The surface this binder covers combines an aromatic patch, a polar recess lined with histidines and threonines, and an exposed strand edge, with several arginines nearby. It belongs to a 2'-5' RNA ligase family protein from Sciscionella.

Target sequence: MRLFSAVFPDETAARHLEHAVRGLPERVTQRPRWHITLCFHGEEEPGPMAERLRARLTGMPAPRLRLAGSGRFGAVYFAAVDEAEPGVLRELALACGAGWWFHPHLTLSRAVPGDPLAGYSGPWFTAPEAALVASEGGRYTVLRRFPLCAK

The starting design is a 71-residue minibinder: GEEEEEEEESDLEYEISKRMKKFGEILLEAKKAKGLSFDELKEFFKKHFGDFYEAASSKDEDELIRQTMKQ

All structures and changes in binding described here come from computation, not from measurement. Each trial places mutations in the template, the best binder so far, and they carry forward only if the variant ranks above it.

In trial 1, Met20Gly with Glu25Lys makes predicted binding weaker. Met20, on the binder's main interface helix, rests against target Phe73 and His103, whereas glycine only grazes target Trp101. Binder position 25 skims target Trp100 with either charge. The lost methionine packing is the likelier cause, perhaps compounded by glycine's tendency to loosen helices.

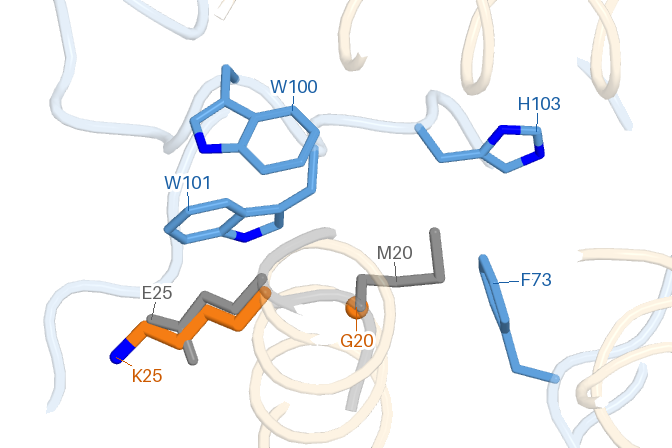
Met20Gly and Glu25Lys, with old side chains in gray, new ones in orange, and target Phe73, Trp100, Trp101 and His103 in blue. Only one of the repeated predictions is pictured each time, with dashes for its possible hydrogen bonds; only those that persist from model to model count as bonds in the text.

In trial 2, under Ala56Thr and Gln67Leu, modelled binding is impaired. In a binder loop, Thr56 keeps the backbone pairing with target Ser70 and adds a hydrogen bond to it. On the binder's last helix, Leu67 still touches target Arg90 but cannot hydrogen-bond to it as glutamine does. That loss may outweigh the new bond.

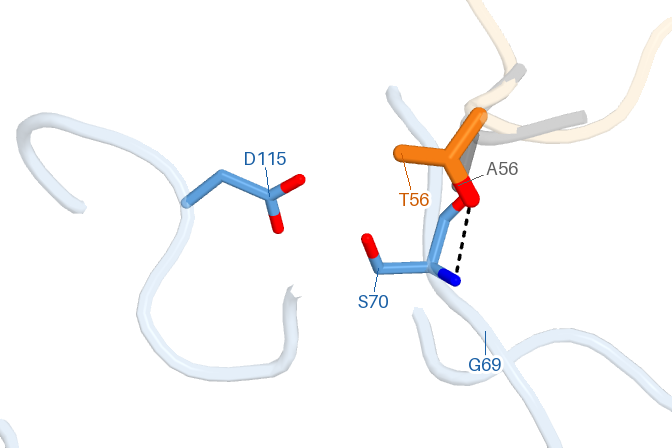
Ala56Thr beside target Gly69, Ser70 and Asp115.

Trial 3's Met20Glu and Tyr53Ile variant is dropped, as it is predicted to bind worse. Glu20 gives up target Phe73, lying along Trp101 to His103 and bonding to the His103 backbone. On the binder's strand, Tyr53 contacts target Phe73, Phe78 and His103, hydrogen-bonding to the last. Isoleucine retains only Phe73 of these, though its backbone pairs with target Arg72. Both mutations plausibly leave the aromatic patch less well covered.

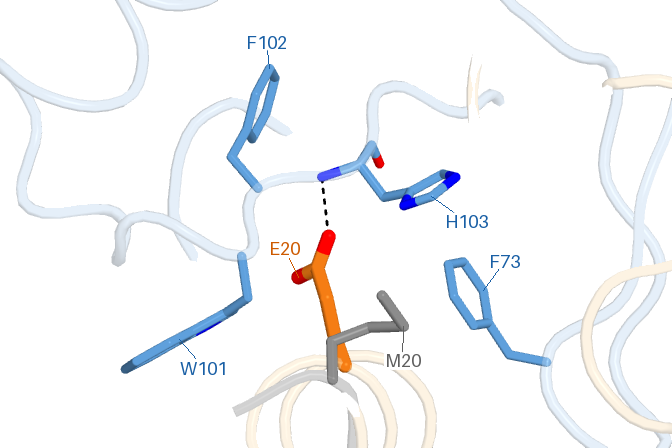
Met20Glu among target Phe73, Trp101, Phe102 and His103.

For trial 4, Lys21Ile with Asp60Ser, computed binding strength seems lower than the template's. Binder position 21 still leans on target Trp101, and position 60, on the last helix, still meets target His103. The contacts do not explain the decline.

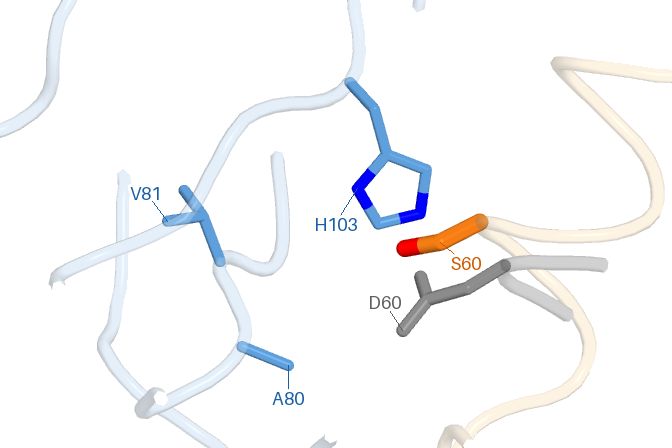
Asp60Ser near target Ala80, Val81 and His103.

In trial 5, Tyr53Arg with Glu63Gln makes predicted binding far weaker. Arg53 holds none of tyrosine's contacts, and its neighbors Phe52 and Glu54 lose their backbone hydrogen bonds to target Gly74 and Arg72. Binder position 63 gives up only a faint touch on target Arg90. This suggests that the tyrosine ring both fills the aromatic patch and holds the binder's strand against the target's.

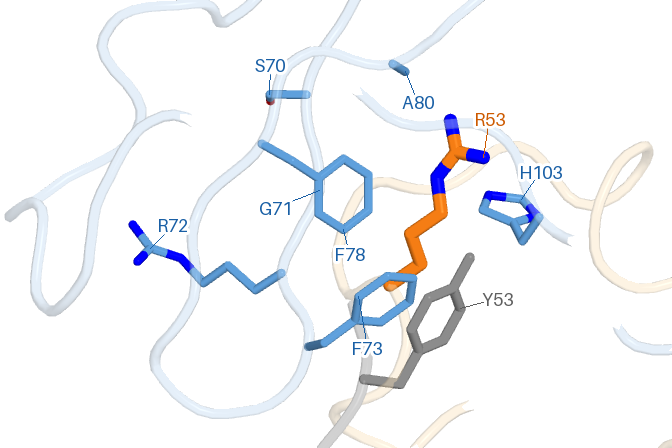
Tyr53Arg with target Arg72, Phe73, Phe78 and His103.

In trial 6, under Glu13Asp, Tyr14Glu and Ala55Gly, modelled binding is preserved. In the polar recess, Asp13 keeps a hydrogen bond to target Thr107 and exchanges His105 for His35 and Thr37. Glu14 stays against target Phe40 and adds a salt bridge to Arg2, while binder position 55 remains marginal. The extra polar contacts bring no clear benefit in this combination.

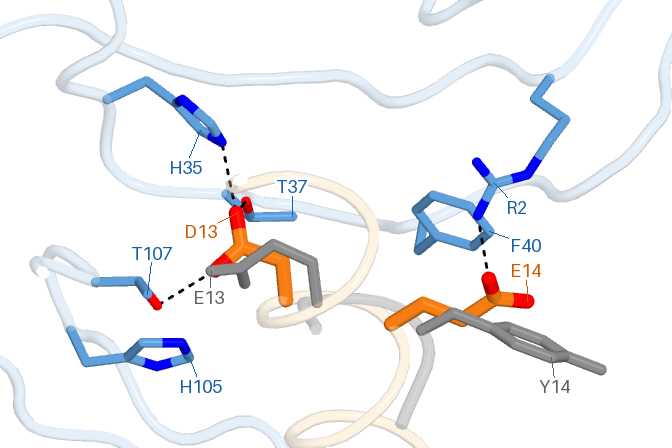
Glu13Asp and Tyr14Glu with target Arg2, His35, Thr37, Phe40, His105 and Thr107.

Trial 7's Tyr14Glu, Ala55Gly and Asp60Gln variant is a keeper, predicted to bind better. Glu14 again pairs with target Arg2, and the longer, neutral Gln60 reaches the backbone of target Val81. Gly55 hardly touches the target, while the binder's Glu13 gains a bond to target His35. The difference from trial 6 points to Gln60, the retained Glu13, or both. All three mutations enter the template.

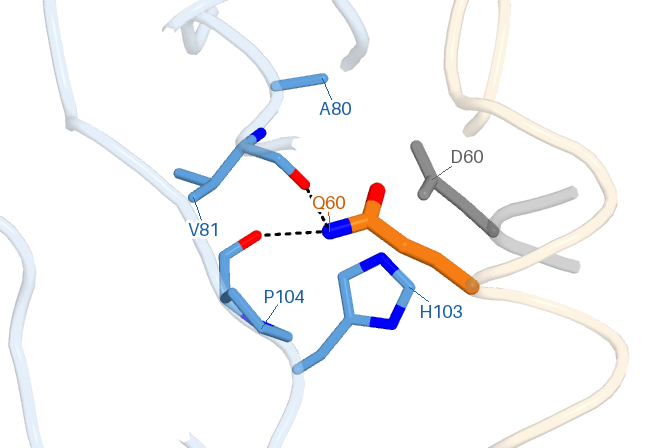
Asp60Gln beside target Ala80, Val81, His103 and Pro104.

For trial 8, Lys21Phe with Glu25Leu, computed binding strength falls below the template's. Phe21 meets target Trp101 as lysine does, and Leu25 scarcely reaches target Trp100. The contacts offer no clear cause, but making this helix more hydrophobic near the tryptophans wins no new partners.

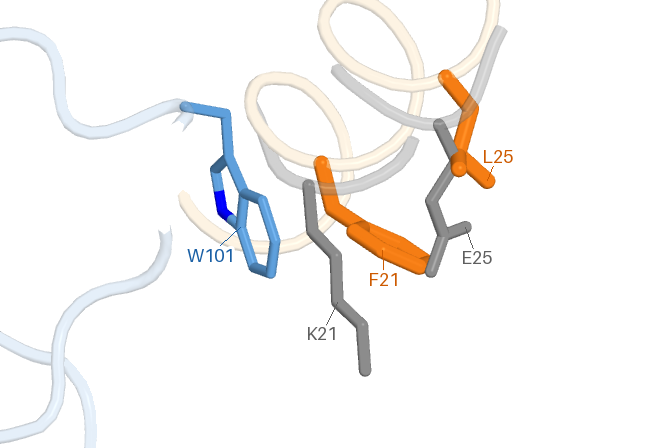
Lys21Phe and Glu25Leu near target Trp101.

In trial 9, Glu9Leu with Leu12Ser makes no real difference to predicted binding. Leu12 spreads over target Val76, Thr107, Ser109 and Arg110, and serine replaces that with a hydrogen bond to Arg110. Leu9, in the preceding binder loop, now settles on target Ser109 and may offset some of the lost packing.

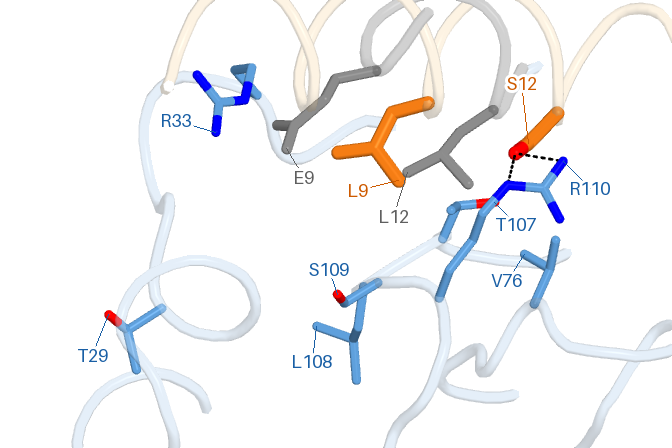
Leu12Ser and Glu9Leu with target Val76, Thr107, Ser109 and Arg110.

In trial 10, under Glu13Asp, Leu64Ile and Gln67Leu, modelled binding is impaired. The shorter Asp13 loses the bond to target Thr37, Ile64 shifts from target Trp101 to His103, and Leu67 forfeits the bond to target Arg90. The salt bridge from binder Lys59 to target Asp82 also disappears, so several causes are possible.

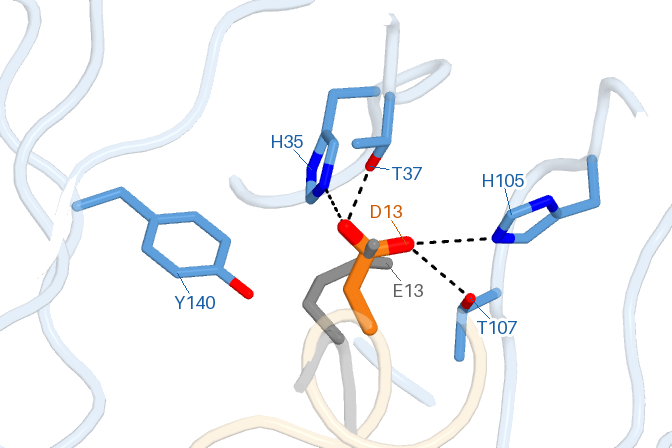
Glu13Asp among target His35, Thr37, His105, Thr107 and Tyr140.

Trial 11's Ser10Glu, Arg19Glu and Glu54Gln variant shows neither gain nor loss in predicted binding. Glu10 forms a salt bridge with target Arg2, Glu19 keeps target Phe73 and adds Gly74, and Gln54 touches target Asp115. Such polar side chains may gain little by trading water for protein.

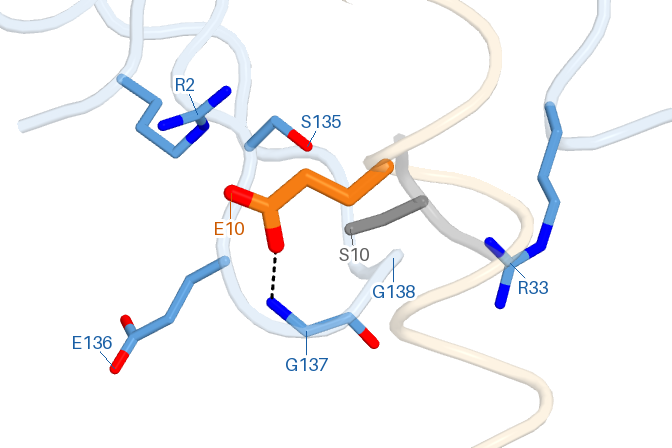
Ser10Glu near target Arg2, Arg33 and Ser135 to Gly138.

For trial 12, Ile26Val with Ala56Thr, computed binding strength seems higher than the template's. Threonine again adds a hydrogen bond to the backbone of target Ser70, and here also contacts Ala118. Binder position 26 has no lasting target contact either way, so Thr56 is the more plausible contributor, although it is not tested alone. Both mutations carry forward, and the result casts further suspicion on Gln67Leu in trial 2.

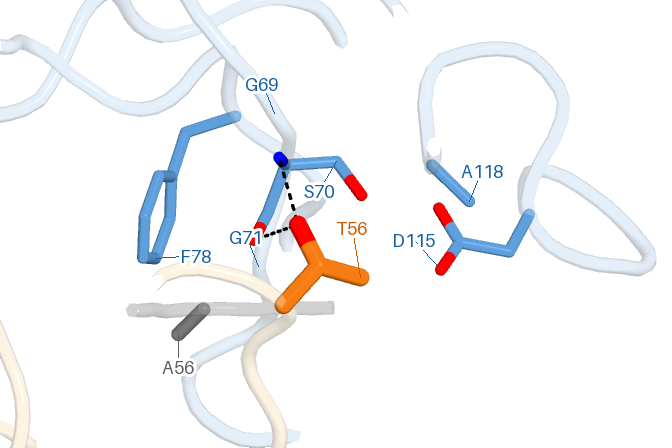
Ala56Thr with target Ser70, Phe78, Asp115 and Ala118.

In trial 13, Glu7Asn, Glu13Asp and Ser17His make predicted binding weaker. Glu13 bonds to target His35, Thr37 and Thr107, but aspartate, one carbon shorter, holds only Thr37. His17 stays on target Phe40, and Asn7 merely brushes target Gly137 and Gly138. The thinner network in the recess is the most visible candidate for the decline.

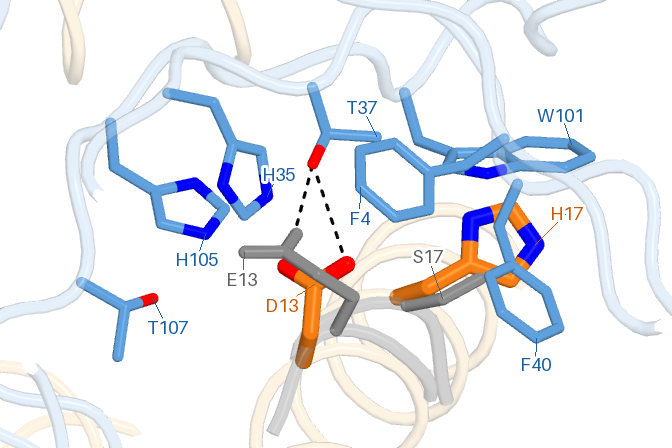
Glu13Asp and Ser17His with target His35, Thr37, Phe40 and Thr107.

In trial 14, under Met20Ile and Glu63Ser, modelled binding is preserved. Isoleucine keeps target Phe73 and His103 and swaps His105 for Trp101, while Ser63 loses a glancing contact with target Arg90. A branched hydrophobic side chain apparently can stand in for methionine on this patch.

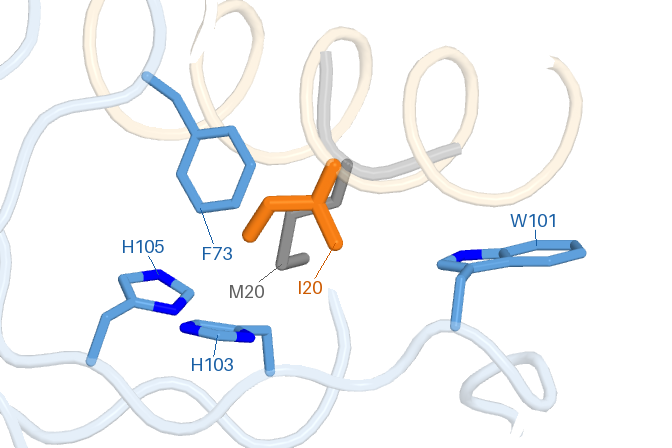
Met20Ile among target Phe73, Trp101, His103 and His105.

Trial 15's Asp11Gln and Glu13Gln variant is dropped, with binding predicted to be worse. Gln11 loses the salt bridge to target Arg2. Gln13 bonds to target His35 and Tyr140 but no longer to Thr37 or Thr107, and binder Glu15 loses its salt bridge to target Arg110. Removing two negative charges probably suits this arginine-flanked recess poorly, though their effects cannot be separated.

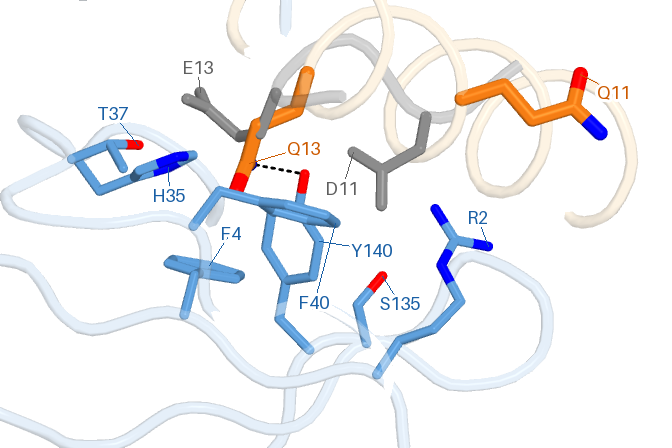
Glu13Gln and Asp11Gln with target Arg2, Phe4, His35, Thr37 and Tyr140.

For trial 16, Phe23Thr with Gln67Leu, computed binding strength seems lower than the template's. The small threonine does not reach target Phe73 as the ring does, and Leu67 again lacks the bond to target Arg90. Binder Phe52, Glu54 and Thr56 each lose a hydrogen bond along the target's strand edge, hinting that aromatic packing helps support that pairing.

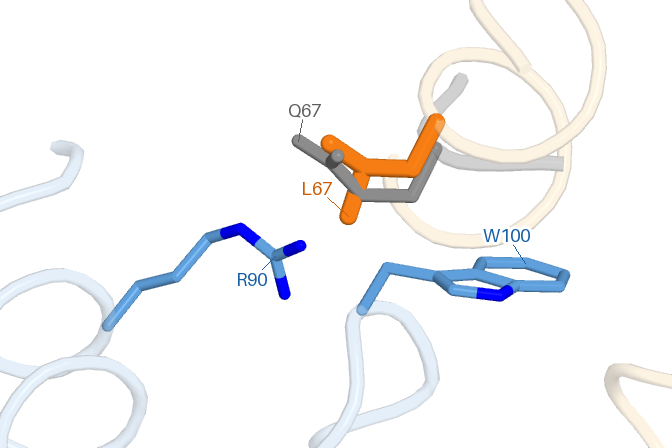
Gln67Leu beside target Arg90 and Trp100.

In trial 17, Lys21Glu, Arg66Glu and Gln67Leu make predicted binding weaker. Glu21 remains on target Trp101, and binder position 66 has no stable target contact before or after. The missing bond to target Arg90 is a recurring suspect, although the two charge reversals may also matter.

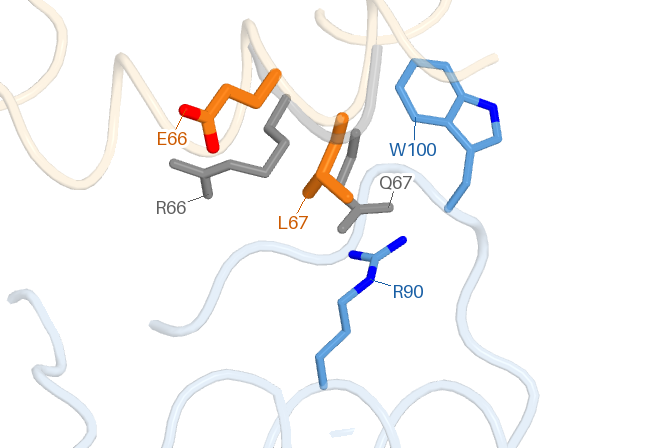
Gln67Leu and Arg66Glu with target Arg90 and Trp100.

In trial 18, under Ser10Leu and Met20Ile, modelled binding is improved. Ile20 keeps target Phe73 and His105 and trades His103 for Trp101, while neither serine nor leucine at binder position 10 has a steady target partner. Since Met20Ile gives no gain alongside Glu63Ser in trial 14, the accompanying mutation seems to matter, in a way the contacts leave unexplained. Both mutations join the template.

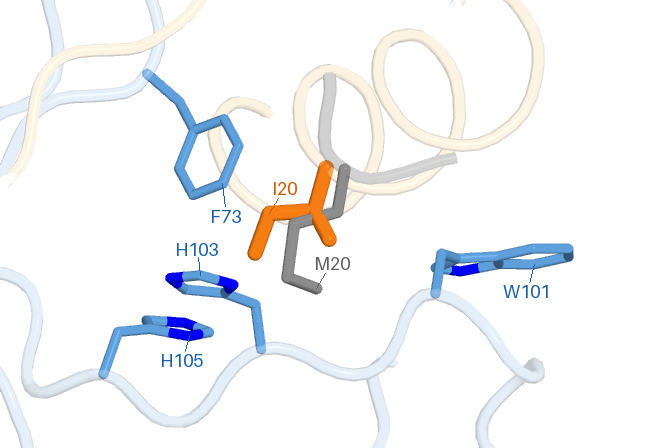
Met20Ile against target Phe73, Trp101, His103 and His105.

Trial 19's Leu12Ala and Glu13Asp variant brings no gain and no loss in predicted binding. Ala12 keeps target Arg110 but releases Thr107 and Ser109. Asp13 bonds to target His35, Thr107 and now Tyr140, giving up Thr37 and His105. A new bond from the backbone of binder Leu10 to target Arg110 may help compensate.

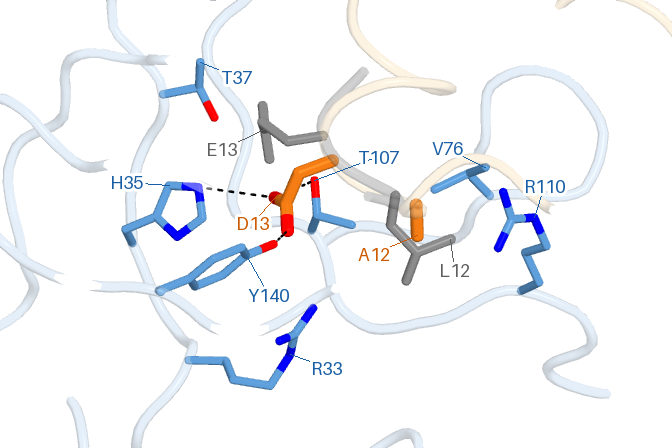
Glu13Asp and Leu12Ala with target His35, Thr37, Thr107, Arg110 and Tyr140.

The best design is therefore the template from trial 18, carrying Ser10Leu, Tyr14Glu, Met20Ile, Ile26Val, Ala55Gly, Ala56Thr and Asp60Gln. It ranks far above the starting design, and its interface is predicted with confidence.

Final sequence: GEEEEEEEELDLEEEISKRIKKFGEVLLEAKKAKGLSFDELKEFFKKHFGDFYEGTSSKQEDELIRQTMKQ

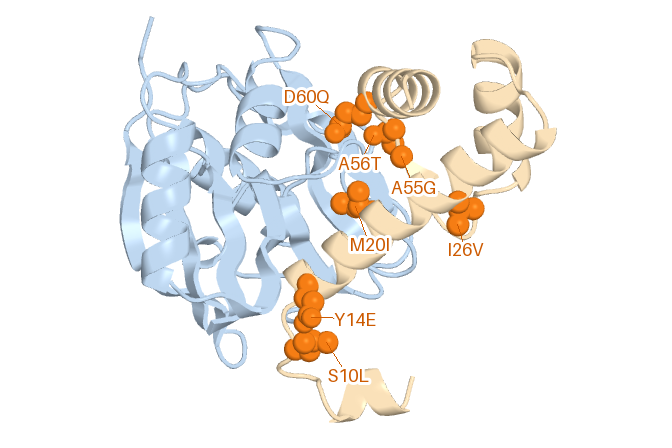
The final complex, with the target in pale blue, the binder in pale orange, and side chains that differ from the start as orange spheres.

Against this target, the predictions favor hydrophobic cover over the aromatic patch. Binder Ile16, Phe23, Tyr53 and isoleucine or methionine at position 20 surround target Phe73. Next to them, the backbones of binder residues 52, 54 and 56 pair with target Gly74, Arg72 and Ser70, and threonine at 56 adds a further bond.

Around the polar recess, they favor acidic side chains. Binder Glu13 reaches target His35, Thr37, His105 and Thr107, while Glu14 and Glu15 pair with target Arg2 and Arg110. Aspartate at 13 is sometimes tolerated but appears in no improved variant, and position 12 can accept smaller residues in some combinations. On the last helix, the favored design has Lys59 facing target Asp82, Gln60 bonding to the target's backbone, Leu64 on target Trp101 and Gln67 bonding to target Arg90.

Because mutations are always tried in groups, what to avoid is also an inference. The predictions argue most strongly against arginine in place of Tyr53, and most repeatedly against leucine at binder position 67. They also disfavor variants with isoleucine at 53, glycine or glutamate at 20, threonine at 23, any of the tested replacements for Lys21, or glutamines in place of the acids at 11 and 13.